Reading a Helical Interface One Mutation at a Time

The target, a three-helix bundle dimerization domain-containing protein from Mycobacteriales: MPTIGEEALIDEVHQRLAQKYAHVSPSEVSAAVDAALMNFERSSIRDFVPLLVERRASAQLAKGGAAPAVASEPAVT
The starting binder, an 84-residue minibinder: SEKEKVRRAMRRIREMLDMLKEMYERVERMMEEELERKEREGELSEEERERIERRSERILSFIEDLIENLMKSYDKLYAYEKSL

Folding the sequences together gives this model.
């Protein structure tokens, strides 16, 4: 069950990730954070949830944050 | 008693989680200080920044995996303790 303090920390995660991934739409950032939160929805220890949420959401955004290069370099070895 | 054994195990896991959180925060601070120092000295290329961040990310990732596994163990004990 999330606490009031947890909600504030998750808001800070939103803000940090939105700044770090300013080139990503705000809705995509929010979706990544929400998806990560769902992974820990039933955890009884809540102290570490914001830490783990930020890590998971950041990893998801990093994988999706770089568009494939228009000229990929398959000939470069 | 079985309940007492379970509660002792839960306390030990909580102690380990607290220590891991402190280690995580310490690693973050060390990375930030190293980046700031190298930037002040004019020695922080993009390649060097990526190298420092990758090394720290590997350490942080290891700590996070331990934390997540311990949280899962705690949740199993929590459910078991309530069934007693």
């Amino acid at each position: 069950m999330p606490t009031i303090g947890e909600e504030a920390l998750i808001d800070e995660v939103h803000q940090r990730l939105a700044q770090k991934y300013a080139h990503v739409s705000p809705s995509e950032v929010s979706a990544a954070v929400d998806a990560a939160l769902m992974n820990f929805e039933r955890s009884s220890i809540r102290d570490f949830v914001p830490l783990l949420v930020e890590r998971r959401a950041s990893a998801q955004l990093a994988k999706g944050g770089a568009a494939p290069a228009v000229a990929s370099e398959p000939a470069v070895t | 008693s079985e309940k007492e054994k379970v509660r002792r195990a839960m306390r030990r896991i909580r102690e380990m989680l607290d220590m891991l959180k402190e280690m995580y925060e310490r690693v973050e601070r060390m990375m930030e200080e190293e980046l700031e120092r190298k930037e002040r000295e004019g020695e922080l290329s993009e390649e060097e920044r990526e190298r420092i961040e990758r090394r720290s990310e590997r350490i942080l990732s290891f700590i996070e995996d331990l934390i997540e596994n311990l949280m899962k163990s705690y949740d199993k004990l929590y459910a078991y303790e309530k069934s007693l």

The binder met the target along one face of two helices. On the target's side, the site ran from Asn39 and Phe40 in one helix, through a loop holding Arg42, Ser43, Ser44, Ile45 and Asp47, into a second helix with Phe48, Val49, Leu51, Leu52, Arg55 and Arg56. So it offered a greasy strip, a polar loop, one acidic residue and a pair of arginines at the far end.

The starting binder answered with Arg14, Leu17, Lys21 and Tyr24 on its helix 1, and Ser61, Glu64, Ile67, Glu68, Met71, Tyr74, Asp75 and Tyr78 on its helix 2. Every structure and every outcome in this talk was computed; nobody measured binding, so read each result as a predicted shift. Each variant was compared with the template, meaning the best design up to that point.

1. First annotation, Asp18 to Asn: probably a neutral change in binding, so the template stayed as it was. Residue 18 is on the binder's helix 1, and Asp18 made only slight contact with the target's Phe48. Asn18 did the same. The mutation removed a negative charge, but no charged target residue had been paired with it, which may be why little changed. Met71 also picked up contact with the target's Ile45 in the model, without a visible benefit.

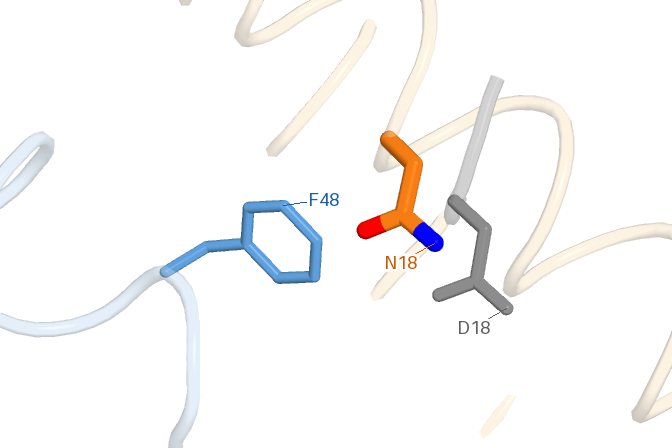
Asp18 to Asn near the target's Phe48, with the old side chain in gray, the new one in orange and the target in blue. In every panel, a dashed line is a polar contact in that particular model; a bond that most other predictions lack is treated as absent in the text.

2. Consider Arg51 to Lys, which was predicted to leave binding alone; the template was kept. Arg51 is on the binder's helix 2, and it had no lasting contact with the target. Neither did Lys51. The positive charge was preserved too, so a flat result is what one would expect from a conservative swap away from the interface.

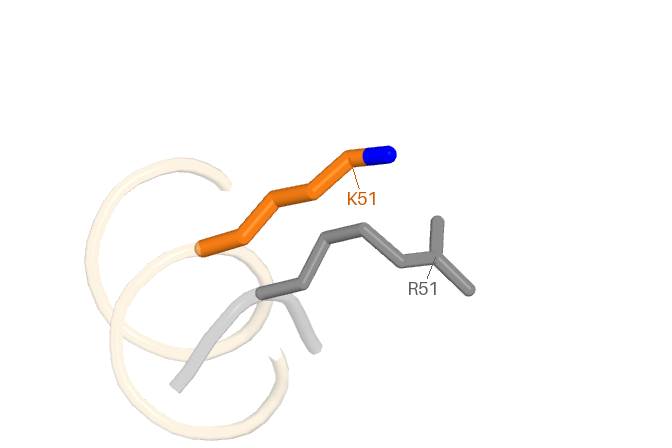
Arg51 to Lys, at a position with no target residue close enough to be drawn.

3. Versus the template, the Leu17 to Lys variant was probably the weaker binder, and it was set aside. Leu17 is on the binder's helix 1, where it packed against the target's Phe48. With lysine there, the model could not settle on a trustworthy position for the side chain. The likely reason is simple: a charged group is a poor replacement for a greasy one against an aromatic ring.

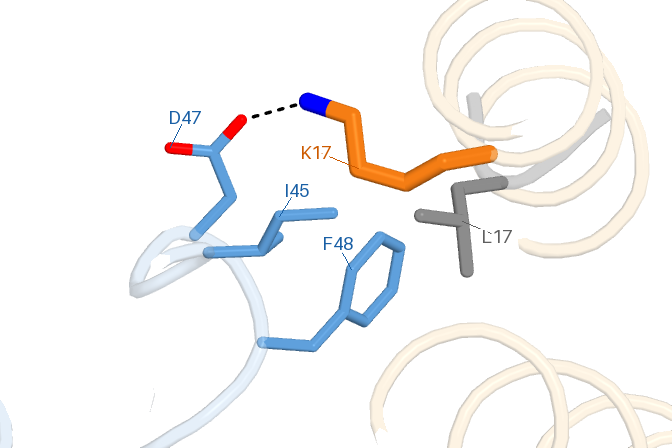
Leu17 to Lys beside the target's Ile45, Asp47 and Phe48.

4. Grafting Arg14 to Lys, Leu17 to Met and Ser61 to Trp onto the template left its predicted grip on the target about unchanged, and the template stayed. Arg14 had formed a salt bridge with the target's Asp47; Lys14 kept it and also touched Ile45 and Phe48. Met17 held on to Phe48 and added Ile45. On helix 2, Ser61 had hydrogen-bonded to the target's Arg55, while Trp61 packed against that arginine instead. Met71 gained Phe40 and Ile45, and Glu64 lost Leu52. The extra contacts brought no predicted gain, and with three mutations together we can't say whether one offset another.

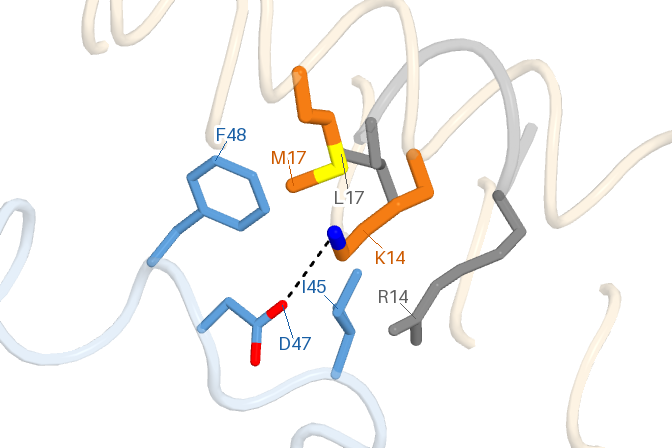
Arg14 to Lys and Leu17 to Met near the target's Ile45, Asp47 and Phe48.

5. Model output for Leu17 to Val: impaired predicted binding to the target, so the template was unchanged. This was the same helix 1 position that packed on the target's Phe48. Valine is still hydrophobic, but its side chain is shorter, and the model no longer placed it with confidence. A plausible reading is that valine was too small to fill the space leucine had occupied.

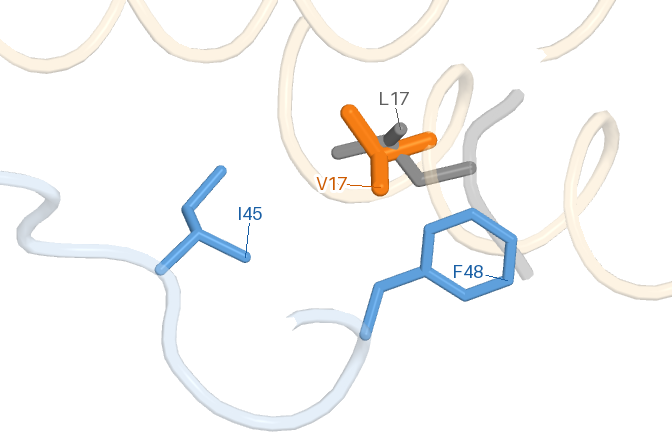
Leu17 to Val near the target's Ile45 and Phe48.

6. Honestly, the mutant combining Leu17 to Gln, Tyr74 to Phe and Asp75 to Glu looked like a step backward in the predictions, and it was dropped. In the template, Leu17 packed on the target's Phe48 and Tyr74 on Ile45, while Asp75 touched Ser43 and hydrogen-bonded to Ser44, both its side chain and its backbone. None of the three replacements had a dependable position. Glutamine's polarity probably suited Phe48 badly, but the variant can't tell us how much each mutation contributed.

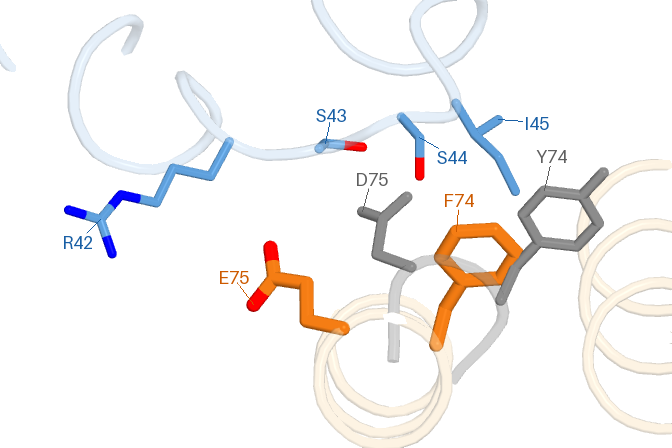
Tyr74 to Phe and Asp75 to Glu around the target's Arg42, Ser43, Ser44 and Ile45.

7. Next annotation, Met71 to Phe: probably a worse binder, and the template carried on. Met71 sits on the binder's helix 2 and packed against the target's Leu52. Phenylalanine is hydrophobic as well, yet its placement was uncertain. Its rigid ring may simply have been harder to fit than methionine's flexible chain, so greasiness alone did not seem to be enough here.

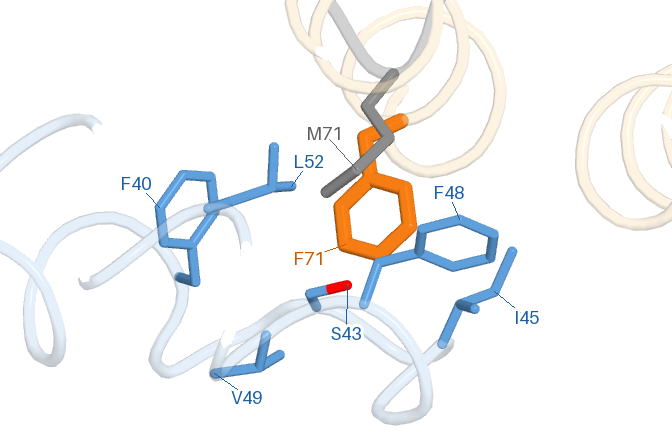
Met71 to Phe among the target's Phe40, Ser43, Ile45, Phe48, Val49 and Leu52.

8. Consider Arg14 to Asn, Glu64 to Asp and Ile67 to Trp together, which were predicted to worsen binding; the template stayed. Arg14 had paired with the target's Asp47. Glu64 had paired with Arg55 and packed on Leu52, and Ile67 had packed on Phe48 and Leu52. All three new side chains lacked a reliable position. Asn14 carries no charge to offer Asp47, which may have hurt, but the three effects can't be separated.

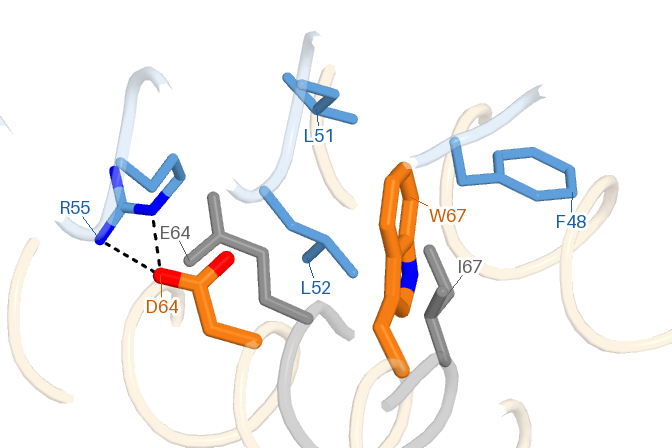
Glu64 to Asp and Ile67 to Trp near the target's Phe48, Leu51, Leu52 and Arg55.

9. Versus the template, the variant with Lys21 to Leu, Glu57 to Lys and Glu64 to Arg was probably the weaker binder, and it went no further. Lys21, on helix 1, had packed on the target's Phe48. On helix 2, Glu57 was only just within reach of Arg55, while Glu64 held a salt bridge to it. The mutations put two positive charges near a positively charged arginine, and repulsion is a reasonable suspect. None of the new side chains was confidently placed, and the share due to Leu21 is unknown.

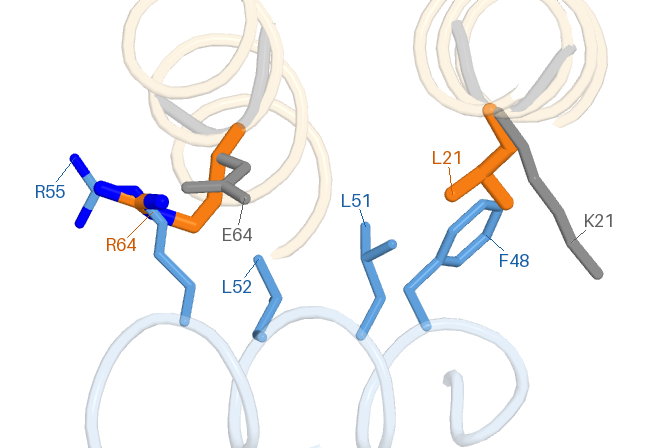
Lys21 to Leu and Glu64 to Arg near the target's Phe48, Leu51, Leu52 and Arg55, with the variant laid onto the earlier design's pose.

10. Grafting Asp18 to Asn, Ser61 to Gln and Asp75 to Glu onto the template improved its predicted grip on the target, and this variant became the new template. Asn18 kept its slight touch on the target's Phe48. Gln61 kept the hydrogen bond to Arg55 that Ser61 had made. Glu75 still reached Ser43 and Ser44, and added a hydrogen bond to the backbone of Ile45. Elsewhere, Glu68 exchanged Phe40 for Leu52, and Met71 gained Ile45. Asp18 to Asn had looked neutral alone, but this combination doesn't show which mutation mattered.

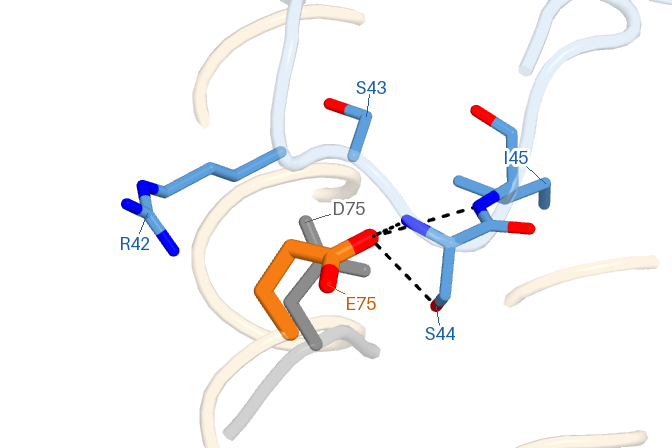
Asp75 to Glu around the target's Arg42, Ser43, Ser44 and Ile45.

11. Model output for Tyr74 to Leu: badly impaired predicted binding to the target, so the template held. Tyr74, on helix 2, packed on the target's Ile45, and Leu74 still did. What vanished lay elsewhere: the salt bridge from Arg14 to Asp47, and a hydrogen bond from Glu75 to Ser44. Leucine lacks tyrosine's aromatic ring and hydroxyl, and that loss may have unsettled the neighboring contacts.

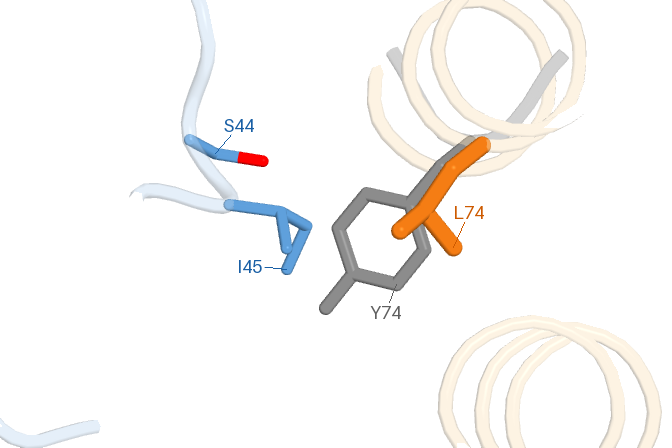
Tyr74 to Leu beside the target's Ser44 and Ile45.

12. Honestly, the mutant with Glu68 to Met, Met71 to Gln and Glu75 to Lys looked like a large step backward in the predictions, and the template was retained. Glu68 had bridged to the target's Arg56 and packed on Leu52. Met71 had packed on Ile45 and Leu52, and Glu75 had bonded with the Ser43 to Ile45 stretch. No replacement found a firm position. The variant gave up two acidic groups and a greasy one at once, a plausible cause overall, though not one that can be pinned on a single residue.

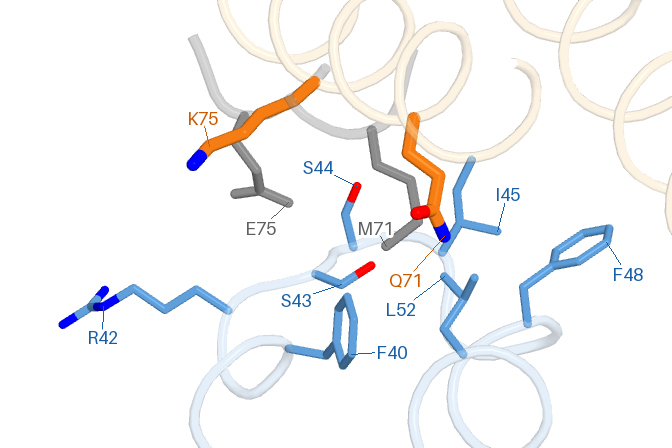
Met71 to Gln and Glu75 to Lys among the target's Phe40, Arg42, Ser43, Ser44, Ile45, Phe48 and Leu52.

13. Annotation for Arg14 to Gln: probably a worse binder, and the template stayed. Arg14, on helix 1, packed on the target's Ile45 and formed a salt bridge with Asp47. Gln14 made no lasting contact. Ile67 gained Phe48, but Met71 lost Ile45, and Glu75 lost its hydrogen bond to that residue's backbone. Glutamine is polar but uncharged, so the missing charge pairing with Asp47 is the likeliest explanation.

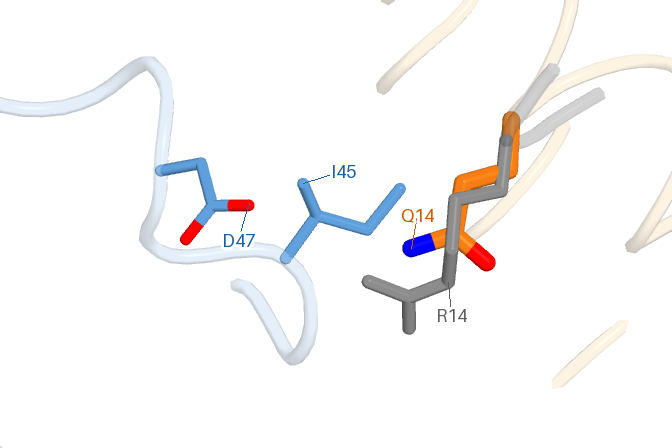
Arg14 to Gln near the target's Ile45 and Asp47.

14. Consider Leu17 to Arg, which was predicted to worsen binding by a wide margin; the template was unchanged. Leu17 still packed on the target's Phe48 before the mutation, and Arg17 had no trustworthy position after it. As with lysine here, a long, charged side chain probably made a poor partner for that hydrophobic contact.

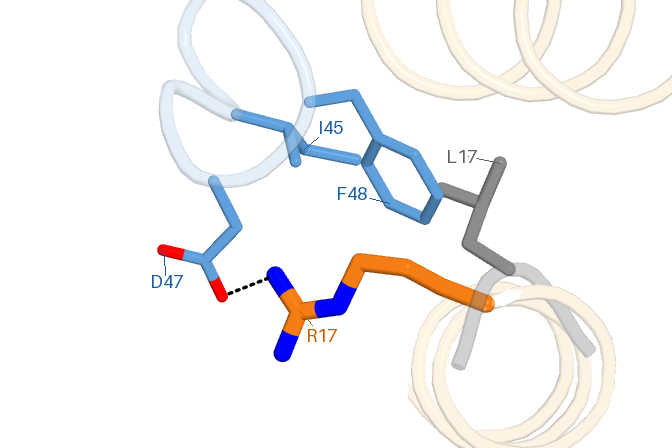
Leu17 to Arg near the target's Ile45, Asp47 and Phe48.

15. Versus the template, the variant carrying Glu57 to Trp, Glu64 to Asp and Glu68 to Arg was probably much the weaker binder, and it was discarded. All three positions are on helix 2. Glu57 and Glu64 had formed salt bridges with the target's Arg55, and Glu68 with Arg56. The new side chains were all placed without confidence. Arg68 would bring positive charge toward positive charge, and Trp57 has none to offer, so weaker charge pairing is a fair guess for the group as a whole.

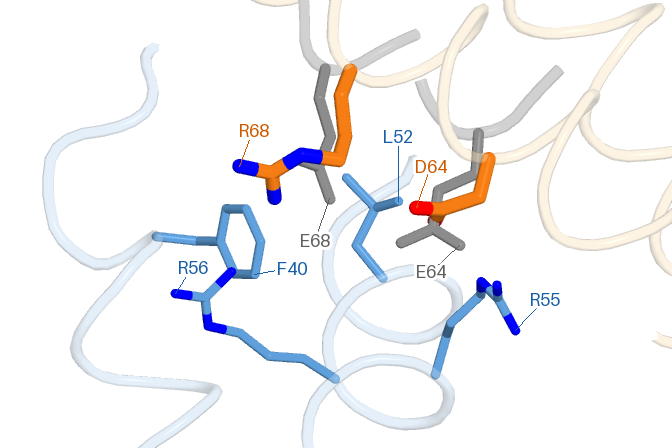
Glu64 to Asp and Glu68 to Arg near the target's Phe40, Leu52, Arg55 and Arg56.

16. Grafting Glu57 to Tyr onto the template greatly loosened its predicted grip on the target, and the template remained. This time position 57 was tested alone. Glu57 had a salt bridge with the target's Arg55; Tyr57 had no dependable position. Tyrosine carries no negative charge to pair with the arginine, which probably accounts for at least part of the drop.

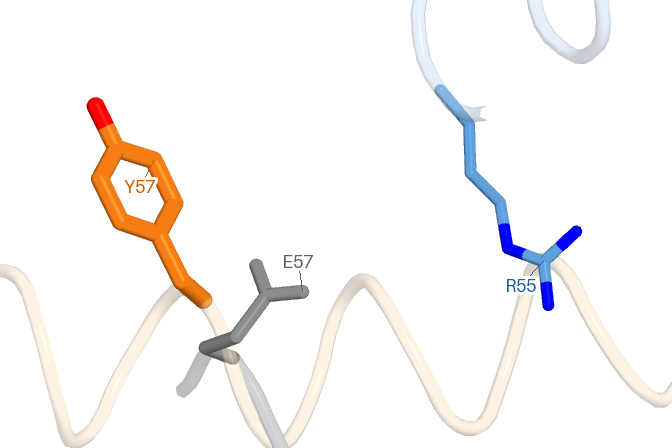
Glu57 to Tyr beside the target's Arg55.

17. Model output for Glu75 to Asp: improved predicted binding to the target, and the variant became the template. This restored the starting residue at position 75 while keeping Asn18 and Gln61. Asp75 packed on the target's Ser43 and hydrogen-bonded to the side chain and backbone of Ser44. It gave up Glu75's packing on Ser44 and its bond to the backbone of Ile45. Fewer contacts came with a better prediction, and the contact list does not explain why. It does suggest that glutamate was not the helpful part of the earlier triple variant.

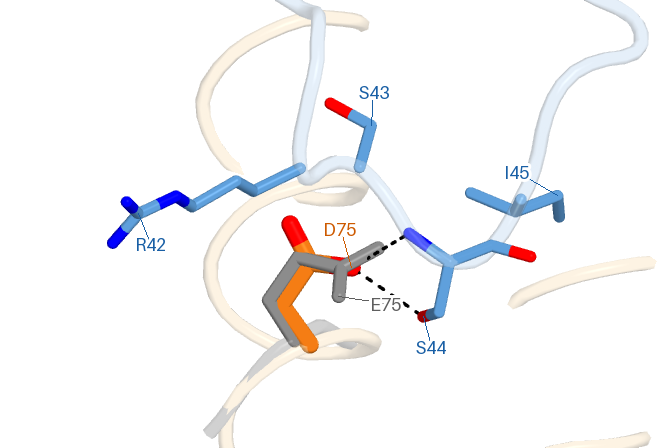
Glu75 to Asp around the target's Arg42, Ser43, Ser44 and Ile45.

18. Honestly, the Glu64 to Tyr mutant looked like an improvement in the predictions, and it became the template. Glu64 had packed on the target's Leu52 and Arg55 and formed a salt bridge with Arg55. Tyr64 kept both packing contacts but lost the bridge. Gln61 now packed on Arg55 too, while Glu68 let go of Leu52. Tyrosine's larger, aromatic surface may have been worth more beside Leu52 than the lost charge pairing.

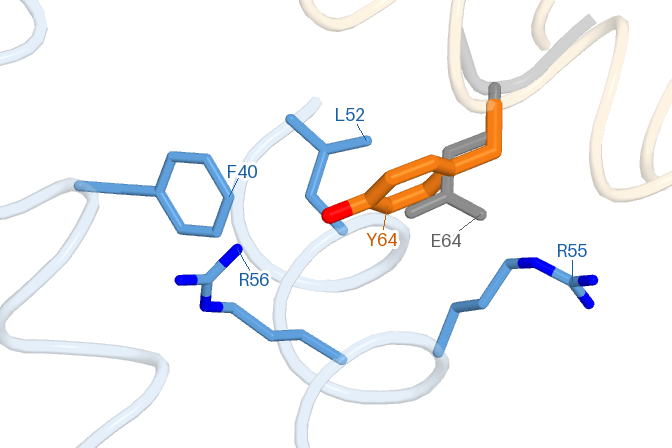
Glu64 to Tyr near the target's Phe40, Leu52, Arg55 and Arg56.

19. Annotation for Ile67 to Met: probably a better binder, and it replaced the template. Ile67, on helix 2, had packed on the target's Leu51 and Leu52. Met67 kept Leu52 and took up Phe48 in place of Leu51. Tyr64 also gained a hydrogen bond to Arg56. Methionine is hydrophobic like isoleucine but longer and more flexible, which may have helped it reach Phe48.

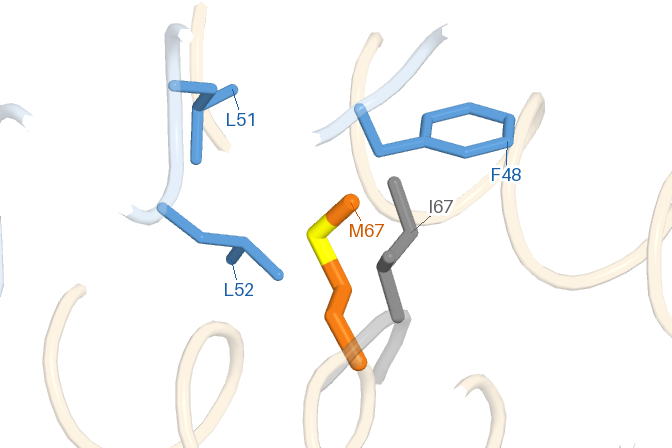
Ile67 to Met near the target's Phe48, Leu51 and Leu52.

That last variant was the best design overall, and it was predicted to be far better than the starting binder. It differs by four mutations: Asp18 to Asn, Ser61 to Gln, Glu64 to Tyr and Ile67 to Met.

The final binder: SEKEKVRRAMRRIREMLNMLKEMYERVERMMEEELERKEREGELSEEERERIERRSERILQFIYDLMENLMKSYDKLYAYEKSL

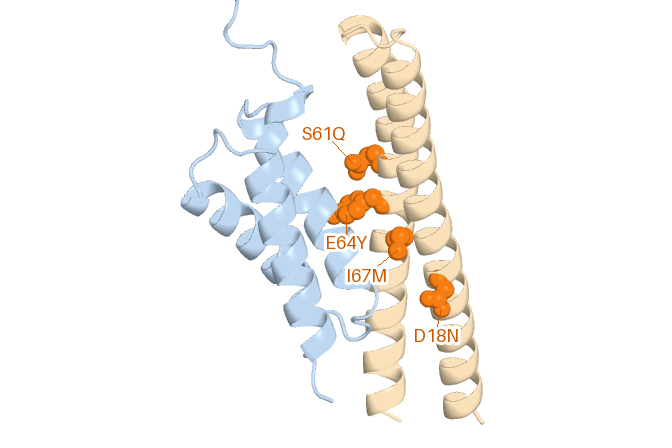
The whole final complex, with the target in pale blue, the binder in pale orange and the side chains that differ from the start as orange spheres.

So what does this target seem to want? Around its Phe48, Leu51 and Leu52, the predictions favored hydrophobic side chains of the right size. Leucine at binder position 17 was the clearest case: valine, lysine and arginine each did worse alone, while methionine appeared only in a neutral triple. Methionine was favored at 67 and 71, and phenylalanine at 71 was not.

Beside the target's Asp47, position 14 wants a positive charge. Glutamine alone lost ground, whereas lysine kept the salt bridge within that neutral triple. Facing Arg55 and Arg56, Glu57 looked important, and Glu68 probably is too, although it was changed only in groups. Position 64 broke the pattern by favoring tyrosine over glutamate. Gln61 is a promising partner for Arg55, but it was never tested alone.

At the Ser43 to Ile45 loop, keep Tyr74 and Asp75; leucine at 74 was costly, and aspartate beat glutamate at 75 in the one direct comparison. Tyr24 and Tyr78 also touch the target but were never varied, so their worth is untested. The things to avoid are charge against Phe48, positive charge near the two arginines, and counting contacts as if more always meant better.